Biochemist: The target is a cupin from the PVC group of bacteria, a member of a large family built on a small beta-barrel. The binder is a 70-residue miniprotein.
Target sequence: MSQTYSLIDDAHAQKERFDWGELHWYASGALSAASGLTVGRCILNAKSANPIHYHPNCEEVLHVLSGEIEHYIDGEGWFSMNAGDSITIPVNLKHGARNVGDGDAHLLIAFSSPERQTIGEFE
Starting binder sequence: MLDKWRVEHFNKDTKETKTYDDKEFGKLDPEVRKAVEKMVKKTKLYNQDGFIMKLDNGDTILATKKRKKR

Predicted starting complex, target first:
């Protein structure tokens, strides 16, 4: 067993940029920073939404750090989440988030796999 | 464009799934192949691992990237 740790500050996060916002990754197998988890931050631009999607290989916890969002769950529809709220999303359940506020929304996102898989349902 | 993908076509009536890998993409109906190619581009735009879509006839397509072994 290795006695190593990984420290990744936001300046060194793996960053992905999209028309709806950004994903910043702090822990994952690809970063050599976790063997059982993926952890990052989702930034939703004002009035923007990520695509509806699901994860076939992991559960997700989404925690609202700041901003005003609504969260979609297949079969349930959209509902509001406030800063401090968390949702646990099971494997294969379609979901998404939309920012209903005027500024960026910041969400902590964690996944029960070092190699998060994402399957999109695009419009 | 599809040479690293697996396409699964689910028939809503028979409940059977046909799988097409990169050697078999020519066997997809041309209209289905065109729709798949469009969604592959969108999937790449968002750095995702695959997509699921419903065809006009109600059938389901699930397409996923083939992964390299490590």
């Amino acid at each position: 067993m290795s006695q190593t740790y990984s420290l990744i500050d936001d300046a060194h996060a793996q960053k992905e940029r999209f028309d709806w916002g950004e994903l910043h990754w702090y822990a994952s197998g690809a970063l050599s920073a976790a063997s059982g988890l993926t952890v990052g931050r989702c930034i939703l631009n004002a009035k923007s939404a990520n695509p509806i999607h699901y994860h076939p290989n992991c559960e997700e916890v989404l925690h609202v750090l700041s901003g005003e969002i609504e969260h979609y769950i297949d079969g349930e529809g959209w509902f509001s989440m406030n800063a401090g709220d968390s949702i646990t999303i099971p494997v294969n359940l379609k979901h998404g988030a939309r920012n209903v506020g005027d500024g960026d929304a910041h969400l902590l996102i964690a996944f029960s796999s070092p190699e998060r898989q994402t399957i999109g349902e695009f419009e | 464009m599809l040479d690293k993908w697996r396409v699964e076509h689910f028939n809503k009536d028979t409940k059977e799934t046909k799988t097409y890998d990169d050697k078999e993409f020519g066997k997809l109906d041309p209209e289905v192949r065109k729709a798949v190619e469009k969604m592959v581009k969108k999937t790449k735009l968002y750095n995702q691992d695959g997509f699921i879509m419903k065809l006009d006839n109600g059938d389901t397509i699930l397409a996923t990237k083939k992964r390299k072994k490590r």
How does the starting design sit on the target?

Structural biologist: One helix and one strand do most of the work. On the helix, the binder's Met39, Lys42 and Tyr46 all touch the target's Phe122, and Tyr46 also reaches Phe18, Asp19, Trp20 and Pro51, with a hydrogen bond to Asp19. In the loop that follows, Asn47 hydrogen-bonds to Glu16, Gln48 to the backbone of Gly120, and Asp49 to the backbone of Thr118. Then the binder's strand, from Gly50 to Ile52, pairs backbone to backbone with the target's Thr118 and Gly120, while Phe51 rests on Phe122. Bear in mind that both the structures and the verdicts are computed: a candidate is judged by how good its interface is predicted to be, and no experiment backs that up.

Biochemist: Then the starting design is our first baseline. Begin on the helix, with asparagine in place of Met39. The methionine offers only a greasy contact with the target's Phe122. What happens?

Structural biologist: The candidate comes out ahead in the prediction, so Asn39 is carried forward into the baseline. Asn39 still touches Phe122, and its side chain now hydrogen-bonds to the backbone of the target's Glu123. That added polar contact, which methionine cannot make, is the likely reason.

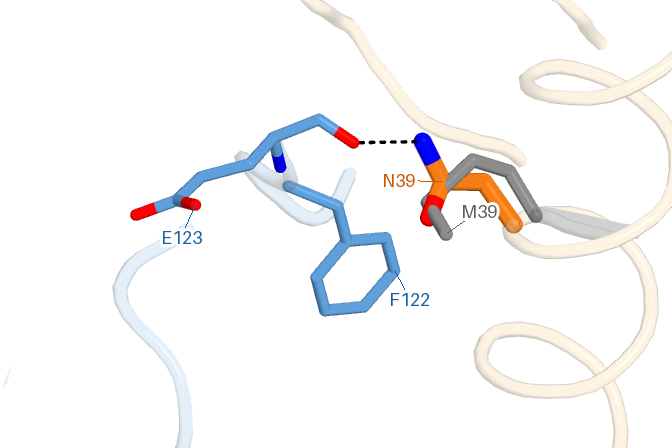
Asparagine in place of Met39, with the old side chain in gray, the new one in orange and the target's Phe122 and Glu123 in blue. Dashes in these pictures mark polar contacts in a single prediction; the text counts only contacts that most of the models share.

Biochemist: One turn along the helix, take alanine in place of Thr43. The threonine only grazes Phe122.

Structural biologist: This swap is predicted to be tolerated, no better and no worse, so the baseline stays put. Ala43 makes a fuller contact with Phe122, but the binder's Tyr46 loses its own touch on that residue. The two changes may roughly cancel.

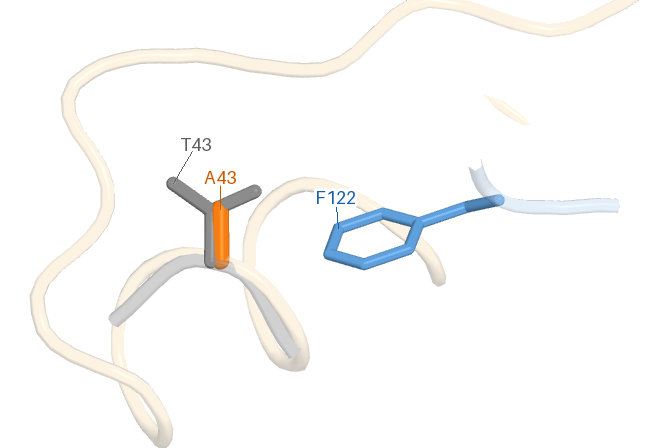
Alanine in place of Thr43, with the target's Phe122.

Biochemist: Now glycine in place of Lys4, far out in a loop near the start of the chain, with no steady contact to the target.

Structural biologist: By the score it is level with the baseline, which is kept. Gly4 touches nothing on the target either, so little change is what one would expect. Tyr46 loses its contact with Phe122 here too.

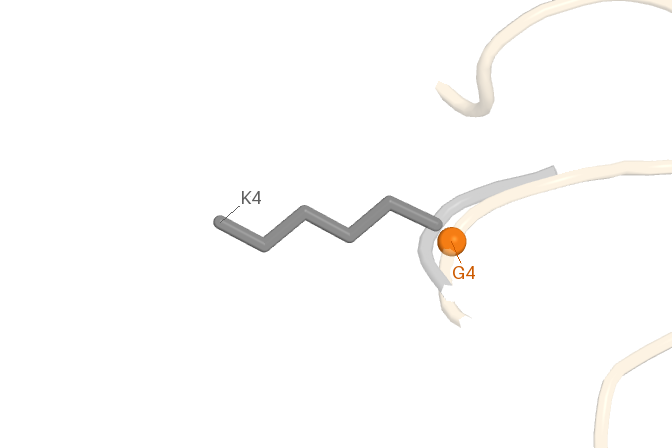
Glycine in place of Lys4, with no target residue close enough to be drawn.

Biochemist: Next the loop after the helix: alanine in place of Gln48. The glutamine touches the target's Thr118 and hydrogen-bonds to the backbone of Gly120.

Structural biologist: The calculation neither favors nor disfavors it, and the baseline does not move. Ala48 keeps the touch on Thr118 but has no polar group to replace the hydrogen bond. That bond, it seems, contributes little to the predicted binding.

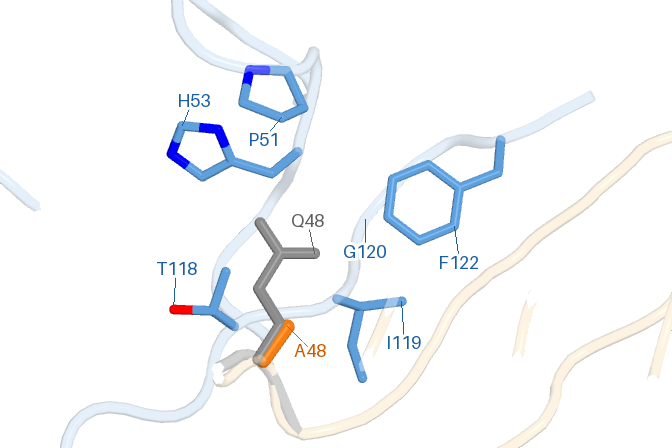
Alanine in place of Gln48, with the target's Pro51, His53, Thr118, Ile119, Gly120 and Phe122.

Biochemist: On the strand, glutamate in place of Ile52. The isoleucine's side chain lies against the target's Ile119 and Glu121, while its backbone bonds to Gly120 and Phe122.

Structural biologist: The swap is predicted to be tolerated, and the baseline is unchanged. The backbone pairing survives. Glu52 turns to the target's Tyr54, with a hydrogen bond, and to Lys94, with a salt bridge, but it also sits near the like-charged Glu121. The attraction and the repulsion plausibly offset each other.

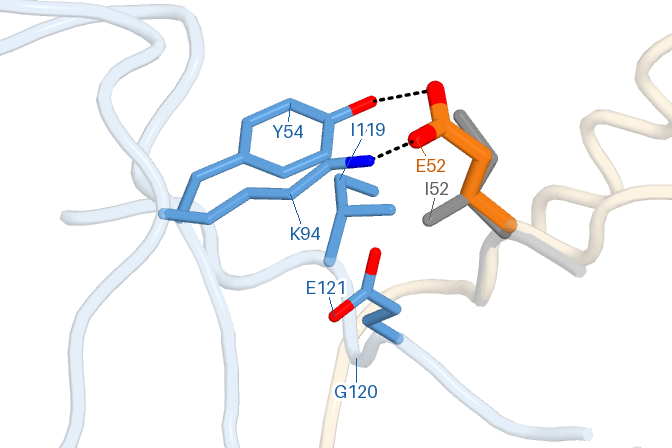
Glutamate in place of Ile52, with the target's Tyr54, Lys94, Ile119, Gly120 and Glu121.

Biochemist: Back to position 48, this time with tryptophan in place of Gln48, giving up the same hydrogen bond for a large aromatic ring.

Structural biologist: It finishes even with the baseline in the prediction, so nothing is carried forward. Trp48 spreads over the target's Pro51, His53, Thr118, Gly120 and Phe122. Meanwhile its neighbors lose ground: Tyr46 its contact with Asp19, Asn47 with Phe18, and Ile52 with Ile119. The bulk probably costs about as much as it gains.

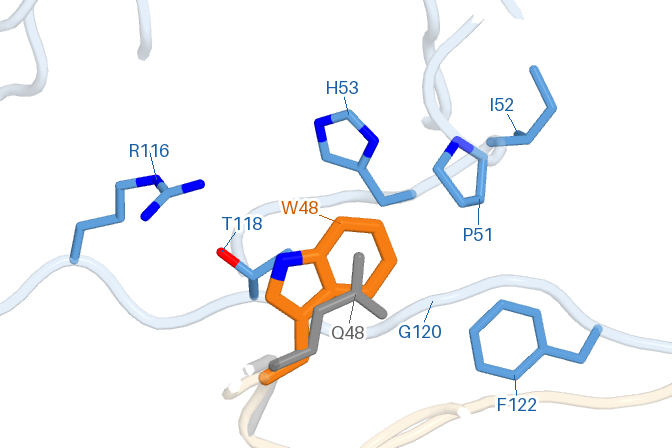
Tryptophan in place of Gln48, with the target's Pro51, His53, Thr118, Gly120 and Phe122 among the residues drawn.

Biochemist: Two swaps together now: alanine in place of Lys42, which touches Phe122, and arginine in place of Asn47, which hydrogen-bonds to Glu16 and touches Phe18.

Structural biologist: The pair is predicted to be badly damaging, and the baseline stands. Ala42 still meets Phe122, and Arg47 even forms a salt bridge with the target's Glu16. But Tyr46 loses Phe18 and Asp19, including its hydrogen bond to Asp19. The larger, charged Arg47 may disturb that tyrosine, though the pair doesn't show which swap is to blame.

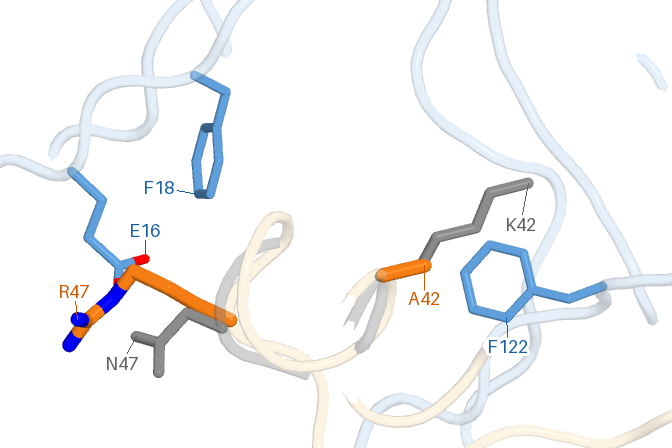
Alanine in place of Lys42 and arginine in place of Asn47, with the target's Glu16, Phe18 and Phe122.

Biochemist: Beside that tyrosine, consider tyrosine in place of Leu45, which only skims the target's Phe18.

Structural biologist: There is no real change by the score, and the baseline is retained. Tyr45 lies against the target's Asp19 and hydrogen-bonds to its backbone, while Tyr46 gives up its packing there. One tyrosine seems to stand in for part of the other's role.

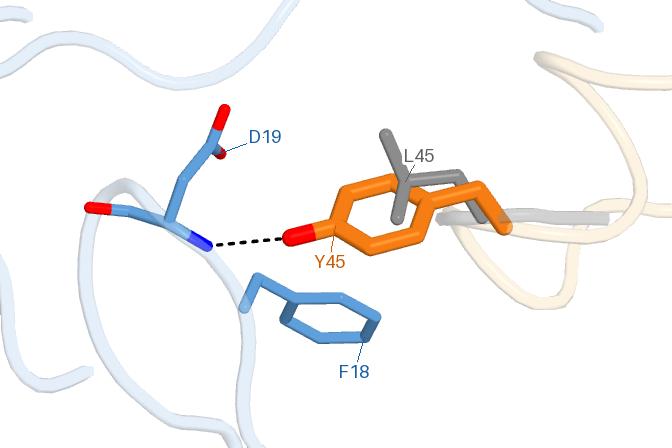
Tyrosine in place of Leu45, with the target's Phe18 and Asp19.

Biochemist: The same leucine again, in a pair: methionine in place of Leu45, and tyrosine in place of Lys68, which has no steady contact near the tail.

Structural biologist: The pair is predicted to be tolerated, leaving the baseline where it was. Met45 skims Phe18 much as leucine does, and Tyr68 finds nothing to hold. The binder's Arg67 gains a salt bridge with the target's Glu115, with no visible benefit to the outcome.

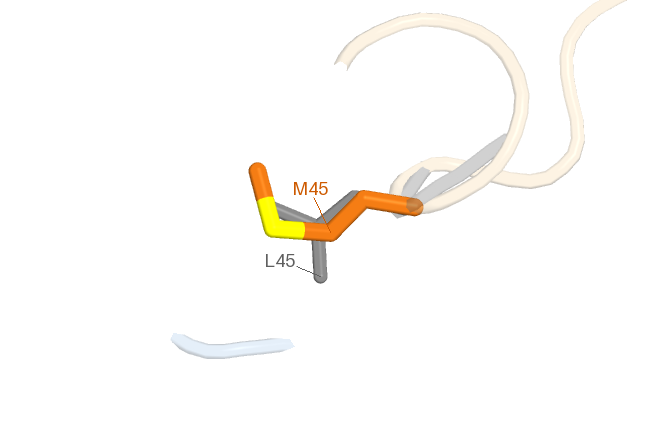
Methionine in place of Leu45, with no target residue close enough to be drawn.

Biochemist: Another pair: alanine in place of Thr43, seen before by itself, with methionine in place of Gln48, the residue bonded to the backbone of Gly120.

Structural biologist: Together they are favored by the calculation, and both are carried forward. The baseline now has Asn39, Ala43 and Met48. Ala43 touches Phe122, and Met48 covers Pro51, Thr118, Gly120 and Phe122. A long, nonpolar side chain suits that patch, which probably helps. Since alanine at 43 makes no difference alone, Met48 looks important, but it isn't tested without Ala43.

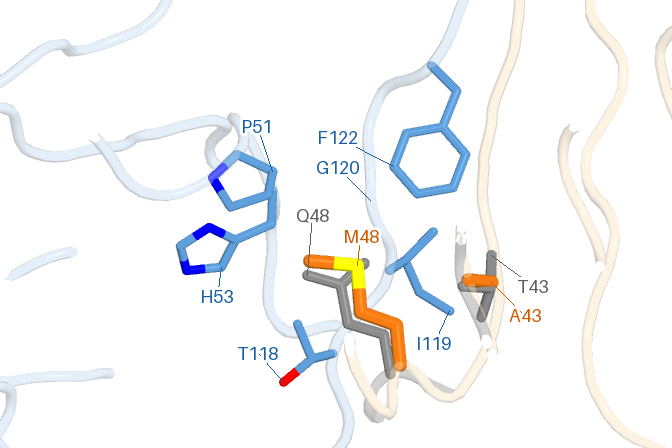
Alanine in place of Thr43 and methionine in place of Gln48, with the target's Pro51, His53, Thr118, Ile119, Gly120 and Phe122.

Biochemist: On that new baseline, take tyrosine in place of Phe51, a strand residue lying against the target's Gly120 and Phe122. The change adds a single hydroxyl.

Structural biologist: It falls far behind in the prediction, and the baseline holds. Tyr51 touches the same two residues, but Asn39 loses its hydrogen bond to Glu123, Ala43 its contact with Phe122, and Met53 its contact with Glu123. The added polar group may be a poor fit in a greasy spot, though the contacts don't prove it.

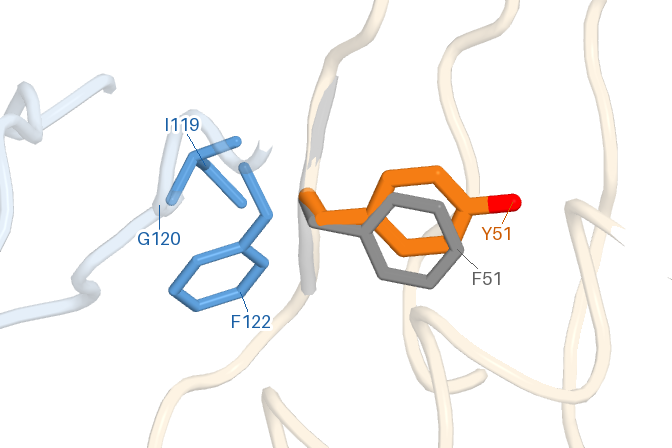
Tyrosine in place of Phe51, with the target's Ile119, Gly120 and Phe122.

Biochemist: Just before the strand, glutamate in place of Asp49. The aspartate touches Gln117 and bonds to Thr118 through both its side chain and its backbone.

Structural biologist: The swap is predicted to be tolerated, and the baseline is kept. Glu49 has the same charge on a slightly longer chain, and it preserves all of those contacts. Gly50 loses its backbone bond to Thr118, without apparent cost.

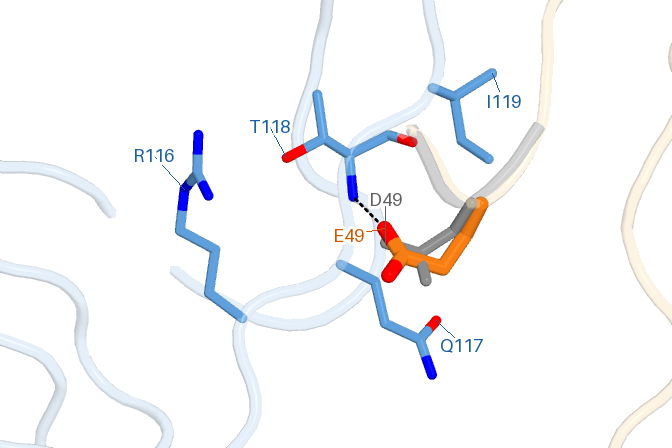
Glutamate in place of Asp49, with the target's Arg116, Gln117, Thr118 and Ile119.

Biochemist: A pair of glycines next: one in place of Ala43, which touches Phe122, and one in place of Phe51, which touches Gly120 and Phe122.

Structural biologist: This candidate is heavily disfavored by the calculation, so the baseline remains. Gly43 has no steady contact and Gly51 only a faint one. Lys42 also lets go of Phe122, and Tyr46 loses Phe18 and its hydrogen bond to Asp19. Removing two nonpolar side chains from around Phe122 likely hurts, but the shares can't be separated.

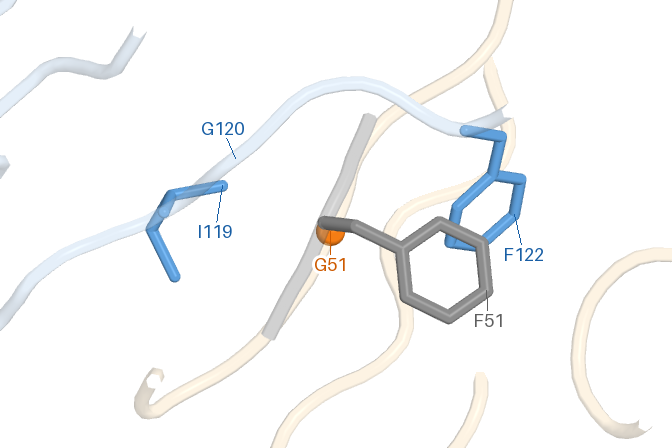
Glycine in place of Phe51, with the target's Ile119, Gly120 and Phe122.

Biochemist: Position 52 again, with arginine in place of Ile52. In this baseline the isoleucine touches the target's Tyr54 and Glu121, and its backbone bonds to Gly120 and Phe122.

Structural biologist: The score puts it on a par with the baseline, which doesn't change. Arg52 keeps those contacts and gains a salt bridge with Glu121, but it sits near the like-charged Lys94. As with glutamate here, a favorable charge pairing comes with an unfavorable one.

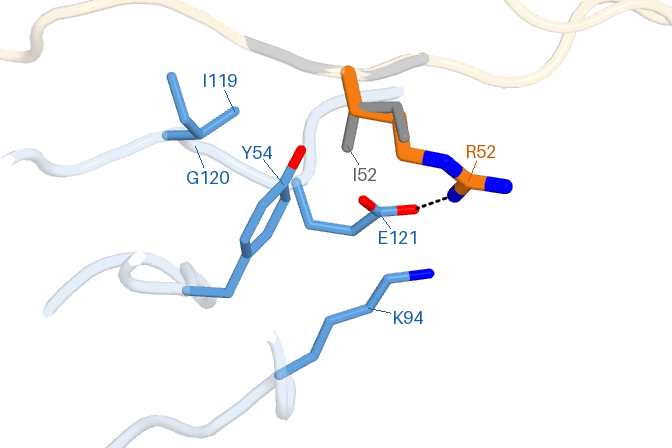
Arginine in place of Ile52, with the target's Tyr54, Lys94, Ile119, Gly120 and Glu121.

Biochemist: Now isoleucine in place of Tyr46, the residue that reaches Phe18, Asp19, Trp20 and Pro51, together with valine in place of Ile52.

Structural biologist: The pair is inferior by the score, and the baseline stays. Ile46 touches only Pro51 and Phe122, and has no polar group to bond to Asp19. Val52 keeps its backbone bonds and Glu121 but loses Tyr54. Because position 52 accepts quite different side chains, the lost tyrosine is the likelier cause, though this remains an inference.

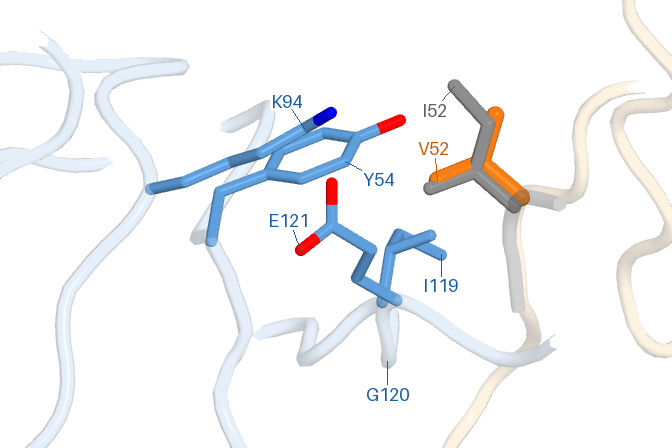
Valine in place of Ile52, with the target's Tyr54, Lys94, Ile119, Gly120 and Glu121.

Biochemist: Staying on the strand, serine in place of Gly50, whose backbone bonds to Thr118 and Gly120, with glutamine in place of Ile52.

Structural biologist: The pair is expected to hurt badly, and it is not adopted. Gln52 hydrogen-bonds to Tyr54 and keeps its backbone pairing. Ser50 touches Ile119 but loses the backbone bond to Thr118, and Tyr46 loses Phe18 and Asp19. Suspicion falls on the side chain added at Gly50, but losing that one bond can't be the whole story, since other candidates lose it at no cost.

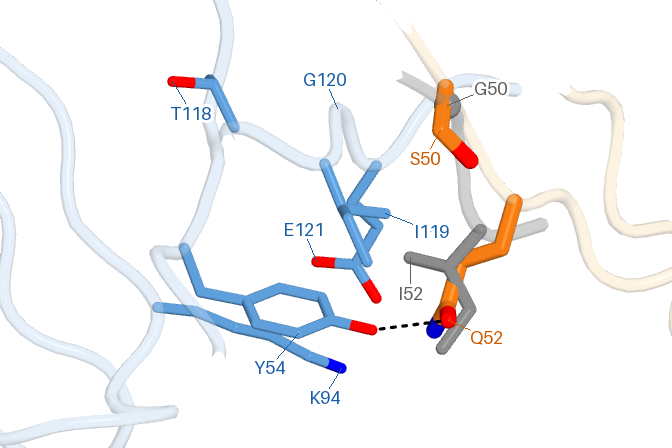
Serine in place of Gly50 and glutamine in place of Ile52, with the target's Tyr54, Lys94, Thr118, Ile119, Gly120 and Glu121.

Biochemist: Next, leucine in place of Asn47, which bonds to Glu16 and touches Phe18, paired with histidine in place of Arg67, which only brushes Gln117.

Structural biologist: The pair is predicted to be tolerated, with the baseline unaltered. Leu47 touches both Glu16 and Phe18 but drops the hydrogen bond, while His67 has no steady contact. Greasy contact with Phe18 may make up for the lost bond.

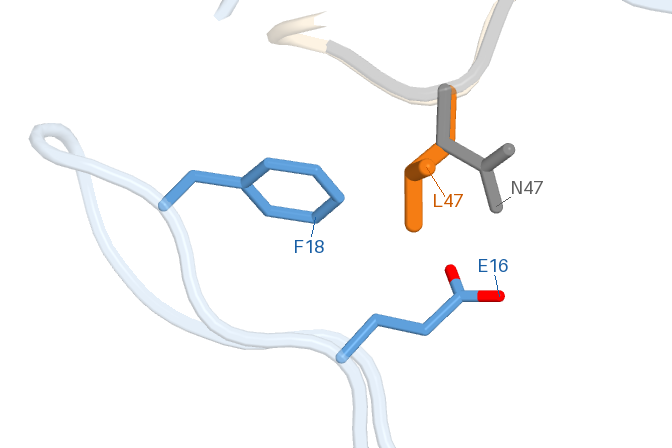
Leucine in place of Asn47, with the target's Glu16 and Phe18.

Biochemist: And methionine in place of Lys42, which touches Phe122, with leucine in place of Arg67?

Structural biologist: It ends level with the baseline in the prediction, so neither swap is kept. Met42 still touches Phe122, Ala43 loses its contact there, and Leu67 reaches nothing steadily. Contact at 42 evidently doesn't depend on lysine's charge.

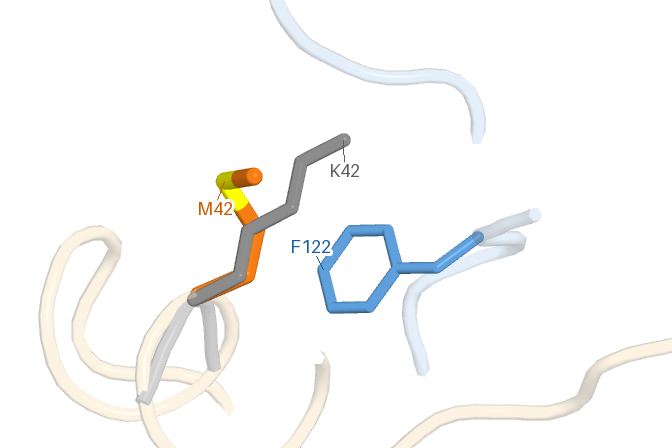
Methionine in place of Lys42, with the target's Phe122.

Biochemist: Which design stands as the overall best, then?

Structural biologist: The one with Asn39, Ala43 and Met48, which is far superior to the starting design by the score.
Final binder sequence: MLDKWRVEHFNKDTKETKTYDDKEFGKLDPEVRKAVEKNVKKAKLYNMDGFIMKLDNGDTILATKKRKKR

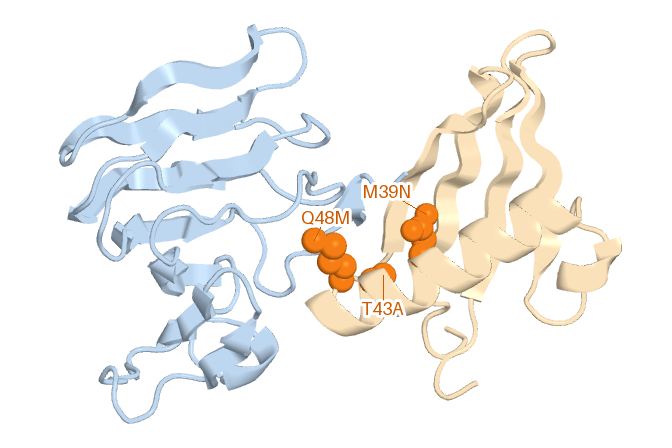
The whole final complex, with the target in pale blue, the binder in pale orange and the side chains that differ from the start as orange spheres.

Biochemist: What does this target want from a binder?

Structural biologist: The predictions favor a nonpolar surface around the target's Phe122, framed by a few polar contacts. Position 51 calls for phenylalanine: tyrosine is badly damaging alone, and glycine is so in a pair. Position 48 favors a long, nonpolar methionine, at least alongside Ala43; alanine and tryptophan merely hold level. At 39, asparagine serves better than methionine, touching Phe122 while bonding to the backbone of Glu123.

Biochemist: And the rest of the interface?

Structural biologist: Keep Tyr46, which combines an aromatic ring with a hydrogen bond to Asp19, and keep Gly50 in the strand; the evidence for both comes from pairs. An acid at 49 is a safe choice, whether aspartate or glutamate. Position 52 is permissive, taking glutamate or arginine as readily as isoleucine, provided the backbone pairing persists. At 42, methionine does as well as lysine, and at 47 leucine is tolerated, each tested with a change at 67. Be wary of alanine at 42 combined with arginine at 47. Changes at 4, 45, 67 and 68 make little predicted difference, so the predictions favor spending effort around Phe122 instead.